# An antibody Fv against the TGS domain of threonine–tRNA ligase

The target was the TGS domain of *Corynebacterium diphtheriae* threonine–tRNA ligase, the enzyme that attaches threonine to its tRNA.

Target sequence: MAHLIEAAPNPHQPFVVTAGVAVGAAMRELELPNKGPEAIVCVKDSEGTLRDLSFVPEQDSKFTPVP

Starting Fv: VH: QVQLVQSGAEVKKPGASVKVSCKAFGYTFTKHAIHWVRQAPGQGLEWVGWIVIGYDKARYAQKFQGRVTMTRDTSISTAYMELSRLRSDDTAVYYCARSGPGGEIYFDSWGQGTMVTVSS VL: DIQMTQSPSSVSASVGDRVTIACQASQYINKHLNWYQQRPGKAPQLLIYKASTLQSGVPSRFSGSGSGTDFTLTINSLQPEDFATYYCQQDDDLPLTFGGGTKLEIK

The predicted pose of the binder on its target:
């Protein structure tokens, strides 16, 4: 469903979301931060567009967490 | 069809708190974020923050951090904004607004607004 | 924070005129720019998103253009119901920010 592009886990590291999967579901699978001041509540897609965690891409897509 | 209906006007004293509700109709509540935007009398629009409904995650503009809480109750399709330690310069109309489809971040539907007046 | 500067702050025009409103971002925001109309005493309404895409139900006399830092909203053949305040808003980065507004008054 999702995978990191880099070898080591990093809360700002780009990740890929499979088509039809919500960004928030992918982030839970990757165990990205979801509490406190480091919690991730939105991402940027490969075109730089802000997307909230409800976004469901229609094709496999790369996202970068916004701190 | 899509409609956001907000609670009624509030008059508060400095130091009090206010909680504004925003009930959603005509769409799947959990598939959109709700933003809160305020407008002081005669002034422009100011973003207060947002909540991603489906994940119960909120983020606030820095000036409100520590004084604002955004929550929701999915069983009644209602979002809330609570602002504490009110000051006279918090006097404004508070709007809720729905994000665009599928996590896009423009406001495609707005509530009617809730006037919050803070006076001694 | 990305600052949005609108000009002019107000404009007077006659029915039938062509009016342009400018919006400038303090940094590159691609096409992540939206326009709203607010009639007196009413909530804002979305006119244009992604710089140039007309929201459903918005009359074709409204158009948007621009990319990067400079954007315009154009109203062709101004109608009496267009008497309102217009706001630009960037959605390129948090916090989301609005321009100061442009009040359109009919002569």
């Amino acid at each position: 469903m999702a995978h990191l592009i880099e070898a080591a886990p990093n809360p700002h590291q780009p990740f890929v979301v499979t088509a039809g999967v919500a960004v928030g579901a992918a982030m839970r699978e990757l165990e990205l931060p979801n509490k406190g001041p480091e919690a991730i509540v939105c991402v940027k897609d490969s075109e730089g567009t802000l997307r909230d965690l409800s976004f469901v891409p229609e094709q496999d897509s790369k996202f970068t967490p916004v701190p | 069809q899509v409609q956001l209906v907000q609670s009624g006007a509030e008059v508060k004293k400095p130091g009090a708190s206010v909680k504004v509700s925003c009930k959603a109709f005509g769409y799947t509540f959990t598939k959109h974020a709700i933003h809160w935007v305020r407008q002081a009398p005669g002034q422009g629009l100011e973003w207060v923050g947002w909540i991603v409904i489906g994940y119960d995650k909120a983020r606030y503009a820095q000036k409100f951090q520590g004084r604002v809480t955004m929550t929701r109750d999915t069983s009644i399709s209602t979002a809330y904004m609570e602002l504490s330690r009110l000051r006279s310069d918090d006097t404004a109309v508070y709007y809720c607004a729905r994000s665009g489809p599928g996590g896009e971040i423009y406001f495609d539907s707005w509530g009617q607004g809730t006037m919050v007046t803070v006076s001694s | 924070d990305i600052q949005m500067t609108q000009s002019p702050s107000s404009v007077s025009a006659s029915v039938g005129d062509r009016v342009t409103i400018a919006c400038q971002a303090s940094q590159y925001i691609n096409k992540h720019l939206n326009w709203y109309q607010q009639r007196p005493g009413k909530a804002p309404q979305l006119l244009i998103y992604k710089a140039s895409t007309l929201q459903s139900g918005v009359p074709s006399r409204f158009s948007g253009s621009g990319s990067g830092t400079d954007f315009t909203l154009t109203i062709n053949s101004l109608q009496p119901e267009d008497f309102a305040t217009y706001y630009c808003q960037q959605d390129d980065d948090l916090p989301l920010t609005f321009g100061g507004g442009t009040k359109l008054e009919i002569k």

The target's site centred on strands bearing Cys42, Lys44 and Gly48 through Asp52. Loop residues Val41 and Leu53 added nonpolar surface, and a helix containing Gly24, Ala25 and Arg28 lay alongside. Initially, heavy CDR-H2 reached from that helix to the strands, CDR-H3 lay along target Leu50 through Asp52, and the light chain met target Cys42, Lys44, Gly48 and Thr49.

Numbering is sequential within each chain. All structures and effects on binding were computed, not measured.

## Round 1. Light Leu94Val

Light Leu94Val left predicted binding essentially unchanged. Leucine in CDR-L3 had rested against target Cys42, whereas the shorter valine only grazed target Leu50, suggesting that the old contact contributed little. The starting design remained the incumbent, the best so far.

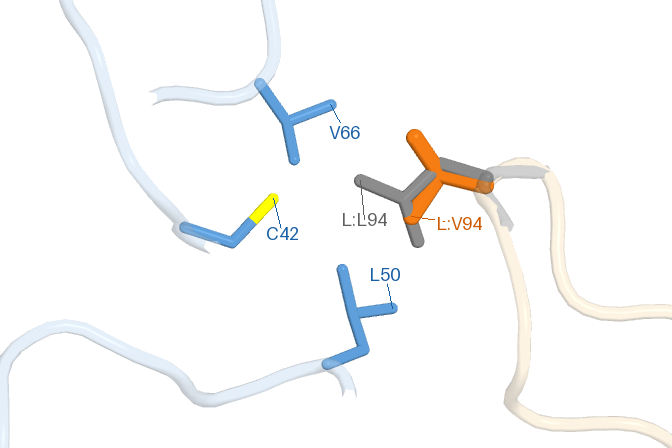
Light Leu94Val, with the old side chain gray, the new one orange, and target Cys42, Leu50 and Val66 blue. Only one of the repeated predictions is pictured each time, with dashes for its possible hydrogen bonds; the text counts only contacts that most of the models share.

## Round 2. Light Leu94Pro

Light Leu94Pro was predicted to strengthen binding and became the incumbent. Packing shifted from target Cys42 to target Leu50. Elsewhere, heavy Ile105 gained contact with target Asp52, while light His32 left target Gly48. Proline's compact, rigid ring may have seated the loop against the nonpolar patch better than leucine or valine did.

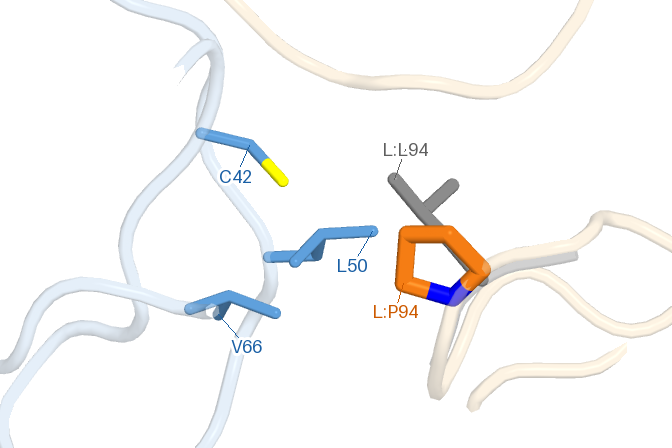
Light Leu94Pro beside target Cys42, Leu50 and Val66.

## Round 3. Heavy Tyr55Leu

The modelled interface deteriorated with heavy Tyr55Leu, which was discarded. This CDR-H2 tyrosine had lain against target Gly24, Arg28 and Leu53 and hydrogen-bonded to the backbone of target Ala25. The variant could not be placed reliably, but leucine's lack of both ring and hydroxyl offered a plausible explanation.

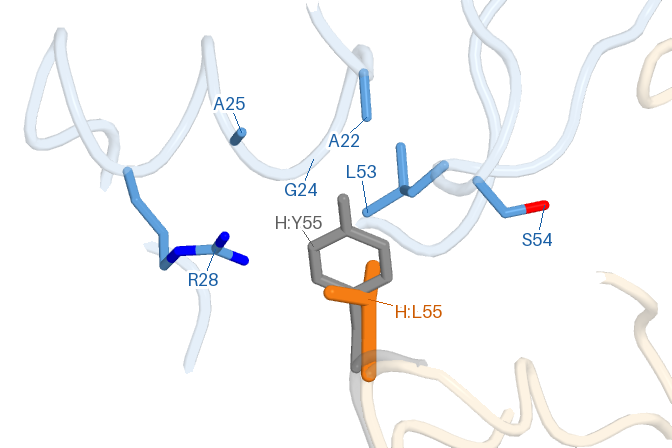
Heavy Tyr55Leu near target Gly24, Ala25, Arg28 and Leu53.

## Round 4. Light Asp91Glu

Light Asp91Glu was expected to enhance affinity greatly and was carried forward. The replacement lengthened a CDR-L3 acid by one methylene, yet both side chains merely brushed target Leu50. Heavy Ile105 lost its packing against target Asp52, and light Asp92 its salt bridge to target Lys44. The contacts did not explain the gain.

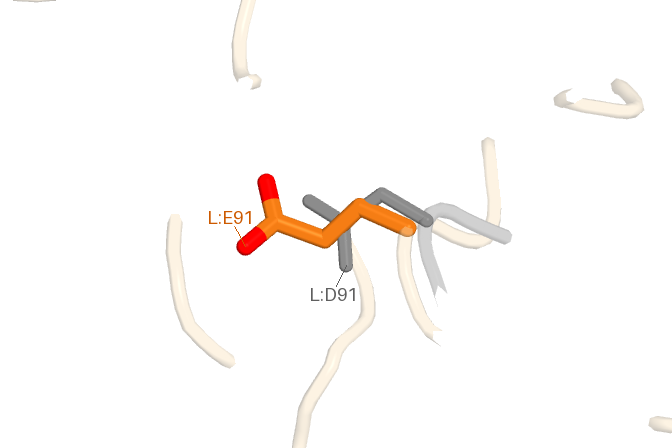
Light Asp91Glu, with no target residue near enough to be drawn.

## Round 5. Heavy Lys57Pro

Heavy Lys57Pro was predicted to weaken binding, so the incumbent stood. The CDR-H2 lysine had contacted target Asn34 and hydrogen-bonded to its backbone; proline, which cannot donate such a bond, met target Val41 instead. Several neighbouring contacts rearranged, and heavy Tyr55 lost its bond to target Ala25. The losses apparently outweighed gains such as a bond from heavy Arg59 to target Pro67.

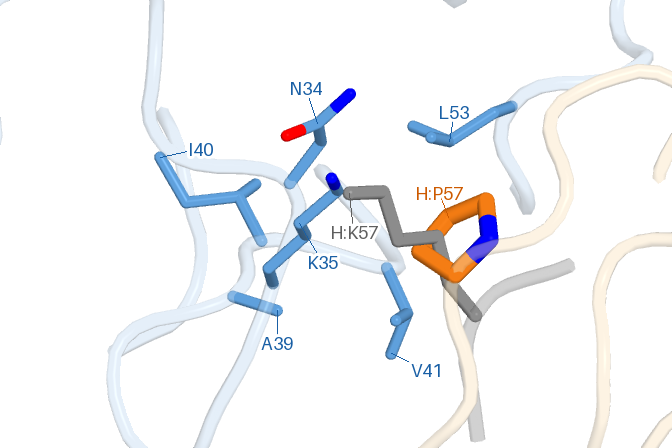
Heavy Lys57Pro with target Asn34, Val41 and Leu53.

## Round 6. Heavy Lys31Asn/Tyr55Arg/Arg59Ser

Predicted affinity fell sharply with heavy Lys31Asn/Tyr55Arg/Arg59Ser, and the set was dropped. Heavy Lys31 had only skimmed target Ser54, but heavy Tyr55 had engaged the helix, and heavy Arg59 had contacted target Val41 and bonded to the backbone of target Ala39. No dependable arrangement emerged. Losing tyrosine probably contributed, although its share could not be separated.

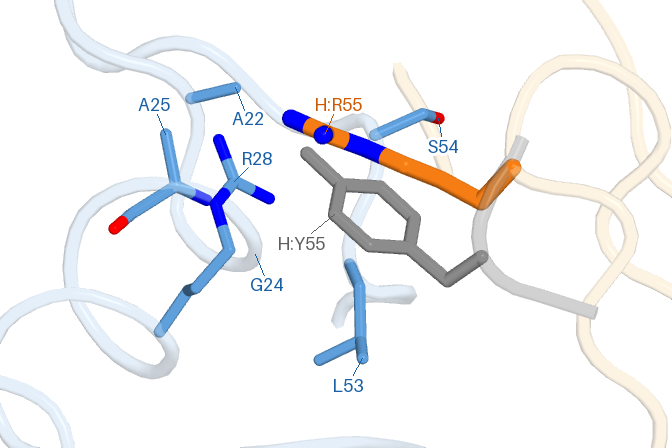
Heavy Tyr55Arg near target Gly24, Ala25, Arg28 and Leu53.

## Round 7. Light Pro94Leu

With light Pro94Leu the modelled interface deteriorated markedly, and proline stayed. The restored leucine returned to target Cys42, giving up proline's contacts with target Leu50 and Val66. Heavy Tyr55 also left target Arg28, and light Asp93 lost its salt bridge to target Lys44. Proline thus seemed to support both local packing and the wider fit.

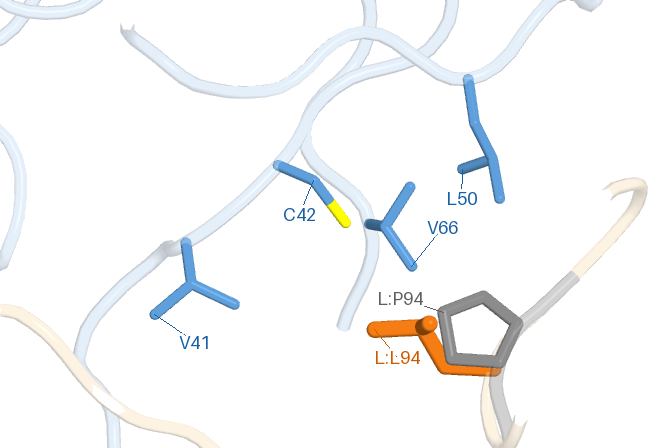
Light Pro94Leu among target Val41, Cys42, Leu50 and Val66.

## Round 8. Heavy Lys31Gln/Tyr55Thr and light Asp92Glu

Heavy Lys31Gln/Tyr55Thr with light Asp92Glu was expected to reduce affinity substantially and was not kept. In the incumbent, heavy Lys31 was peripheral, heavy Tyr55 covered the helix, and light Asp92 bonded through its backbone to target Lys44. The variant's placement was uncertain. Threonine was plausibly too short to stand in for tyrosine, though the other replacements may also have mattered.

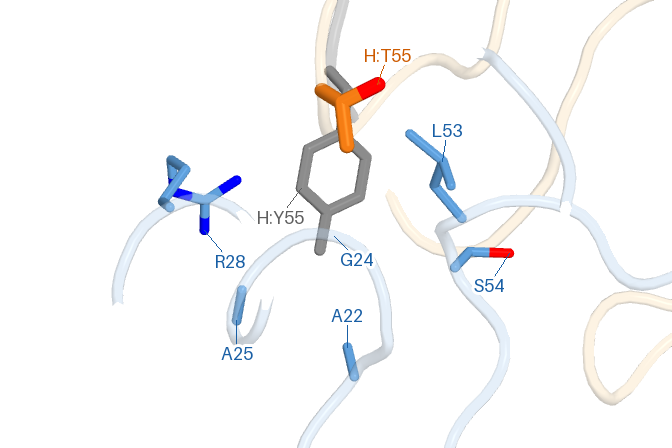
Heavy Tyr55Thr near target Gly24, Ala25, Arg28 and Leu53.

## Round 9. Heavy Gly102Ala and light Asn30Glu/Glu91Arg

Predicted binding held steady with heavy Gly102Ala and light Asn30Glu/Glu91Arg, leaving the incumbent in place. Heavy position 102 and light position 30 stayed at the fringe, near target Phe55 and Glu47 respectively. Light Arg91 gained a hydrogen bond to the backbone of target Leu50, and the salt bridge to target Lys44 passed from light Asp93 to light Asp92. In this combination, negative charge at light 91 appeared dispensable.

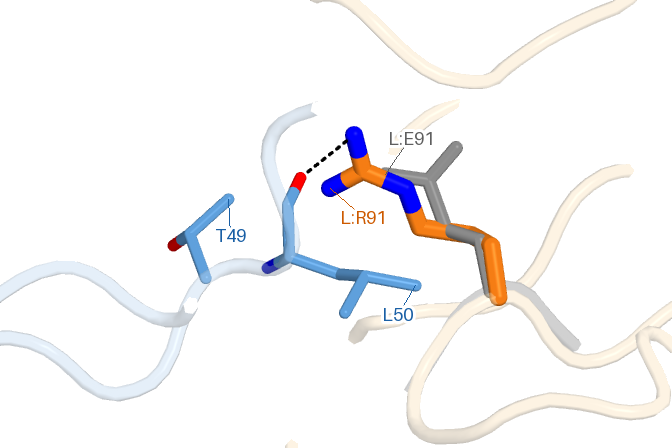
Light Glu91Arg beside target Thr49 and Leu50.

## Round 10. Heavy Ala33Phe/Glu104Leu and light Asp93Leu

Heavy Ala33Phe/Glu104Leu with light Asp93Leu was predicted to weaken binding severely and was set aside. Leucines could not preserve the salt bridges from heavy Glu104 to target Arg51 and from light Asp93 to target Lys44, while phenylalanine added bulk near target Asp52. Any of these could have been responsible, and the model gave no trustworthy geometry.

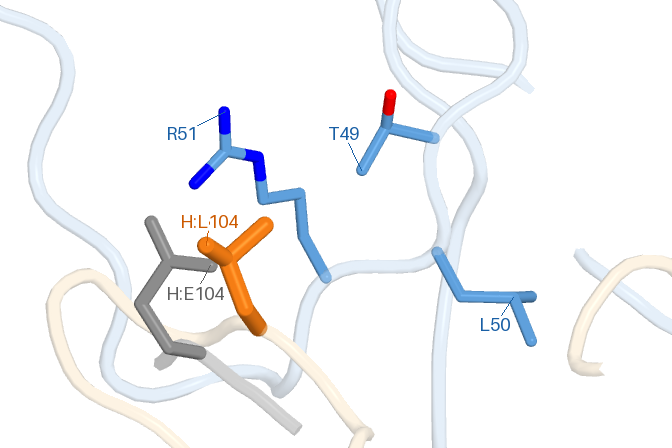
Heavy Glu104Leu with target Thr49, Leu50 and Arg51.

## Round 11. Heavy Gly103Arg

Heavy Gly103Arg was expected to reduce affinity, and glycine was retained. A main-chain hydrogen bond between CDR-H3 and target Asp52 gave way to one from the new residue's backbone to target Arg51. Light His32 lost its hold on target Thr49, although other light-chain contacts appeared. Glycine may have allowed a close approach that arginine disturbed.

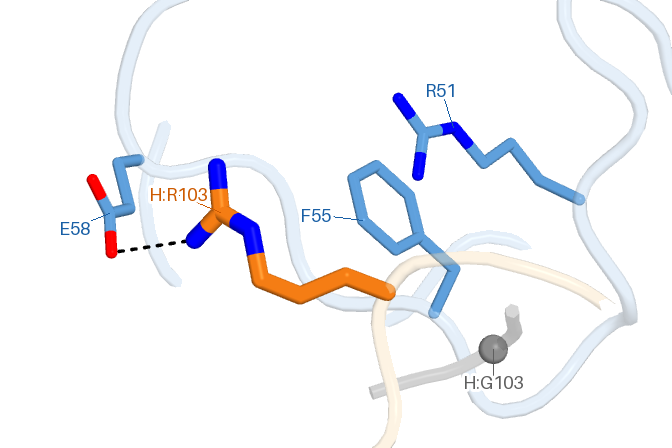
Heavy Gly103Arg near target Arg51, Phe55 and Glu58, with the old binder laid onto the new pose.

## Round 12. Heavy Ala33Tyr

The modelled interface deteriorated greatly with heavy Ala33Tyr, which was rejected. This CDR-H1 alanine had just reached target Asp52, and the variant could not be positioned with confidence. An aromatic ring probably needed more room than was available.

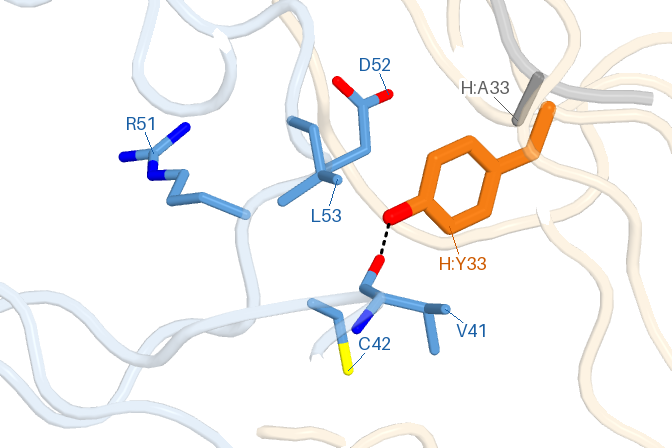
Heavy Ala33Tyr with target Val41, Cys42, Arg51, Asp52 and Leu53.

## Round 13. Heavy Ala33Asp

A large loss of affinity was predicted for heavy Ala33Asp, so alanine remained. No reliable structure resulted, but a carboxylate in place of the methyl group could have repelled target Asp52. Together with the tyrosine result, this suggested a preference for a small, uncharged residue.

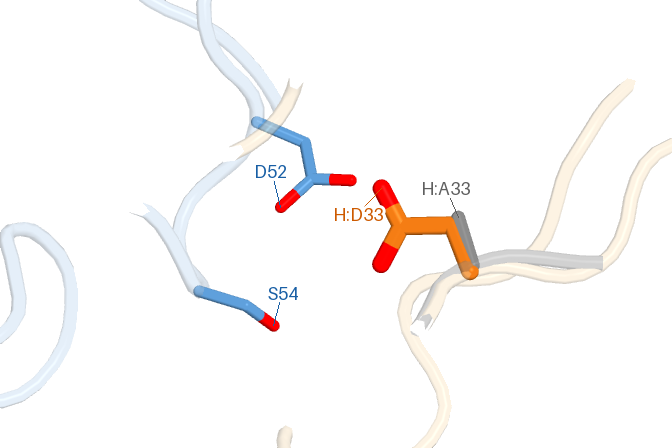
Heavy Ala33Asp near target Asp52 and Ser54, with the variant laid onto the earlier design's pose.

## Round 14. Light Lys50Glu

Light Lys50Glu was predicted to weaken binding considerably and was not adopted. The CDR-L2 lysine had sat near the like charge of target Arg51, yet glutamate formed no salt bridge there and only grazed target Thr49. Target Lys44 switched partners from light Asp93 to light Asp92. These changes did not account for so large a loss.

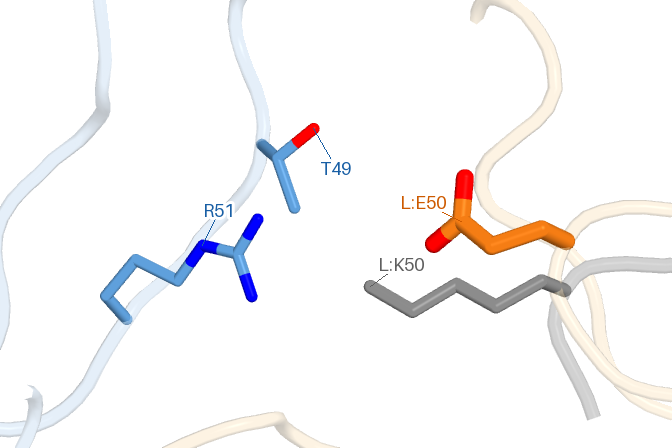
Light Lys50Glu beside target Thr49 and Arg51.

## Round 15. Heavy Trp50Ile and light Glu91Asn/Asp92Gln

The modelled interface improved with heavy Trp50Ile and light Glu91Asn/Asp92Gln, giving a new incumbent. Tryptophan had pressed against target Val41, Cys42 and Asp52, which isoleucine scarcely reached. Light Asn91 remained marginal, and light Gln92 preserved the backbone bond to target Lys44.

Elsewhere, the heavy Lys31 backbone bonded to target Ser54, heavy Ala33 settled against target Asp52, and heavy Val52 met target Val41. Light Lys50 no longer lay close to target Arg51, while light His32 lost some packing. The smaller isoleucine may have let neighbouring residues approach, but no replacement was tested alone.

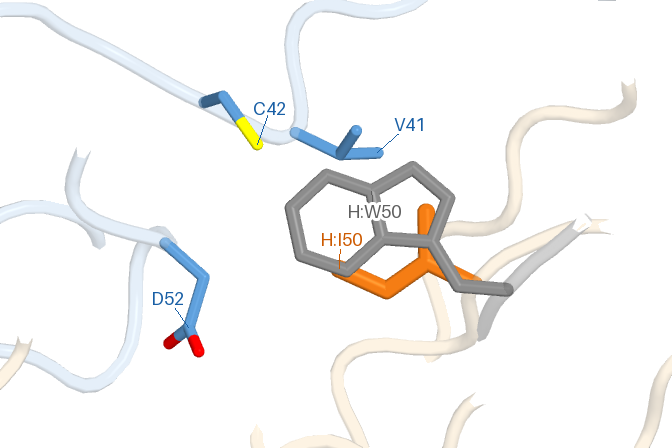
Heavy Trp50Ile with target Val41, Cys42 and Asp52.

## What the target asked of a binder

The best design combined heavy Trp50Ile with light Asp91Asn/Asp92Gln/Leu94Pro. Its interface was confidently modelled, and it was predicted to bind far more strongly than the starting Fv.

Final Fv: VH: QVQLVQSGAEVKKPGASVKVSCKAFGYTFTKHAIHWVRQAPGQGLEWVGIIVIGYDKARYAQKFQGRVTMTRDTSISTAYMELSRLRSDDTAVYYCARSGPGGEIYFDSWGQGTMVTVSS VL: DIQMTQSPSSVSASVGDRVTIACQASQYINKHLNWYQQRPGKAPQLLIYKASTLQSGVPSRFSGSGSGTDFTLTINSLQPEDFATYYCQQNQDPPLTFGGGTKLEIK

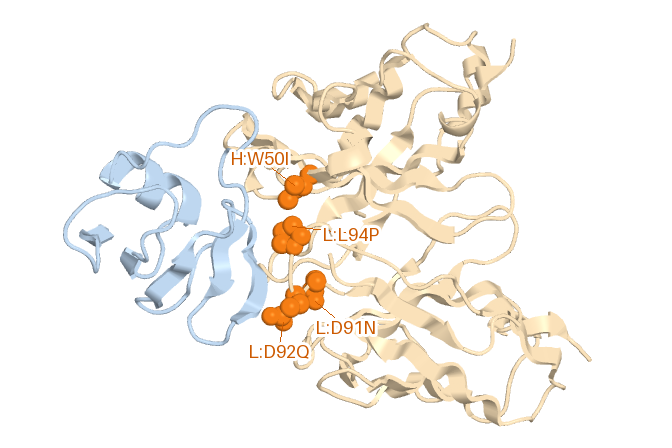
The final complex, with the target pale blue, the binder pale orange and the side chains changed from the start as orange spheres.

On the heavy chain, the predictions favored tyrosine at 55 for packing and hydrogen bonding at the helix, a long hydrogen-bond donor at 57 for target Asn34, a small neutral residue at 33, and glycine at 103. Heavy Val52 and Ile105 supplied nonpolar packing, and heavy Arg59 and Ser99 hydrogen bonds, though none was varied alone. On the light chain, the predictions favored proline at 94 against target Leu50 and Val66. Light His32 bonded to target Thr49, while light Asp93 and the backbone of light 92 held target Lys44. Light 91 mattered but followed no clear chemical rule.

The predictions disfavored removing heavy Tyr55, adding bulk or negative charge at heavy 33, and introducing proline at heavy 57, arginine at heavy 103 or glutamate at light 50, despite the apparent charge match of that glutamate with target Arg51.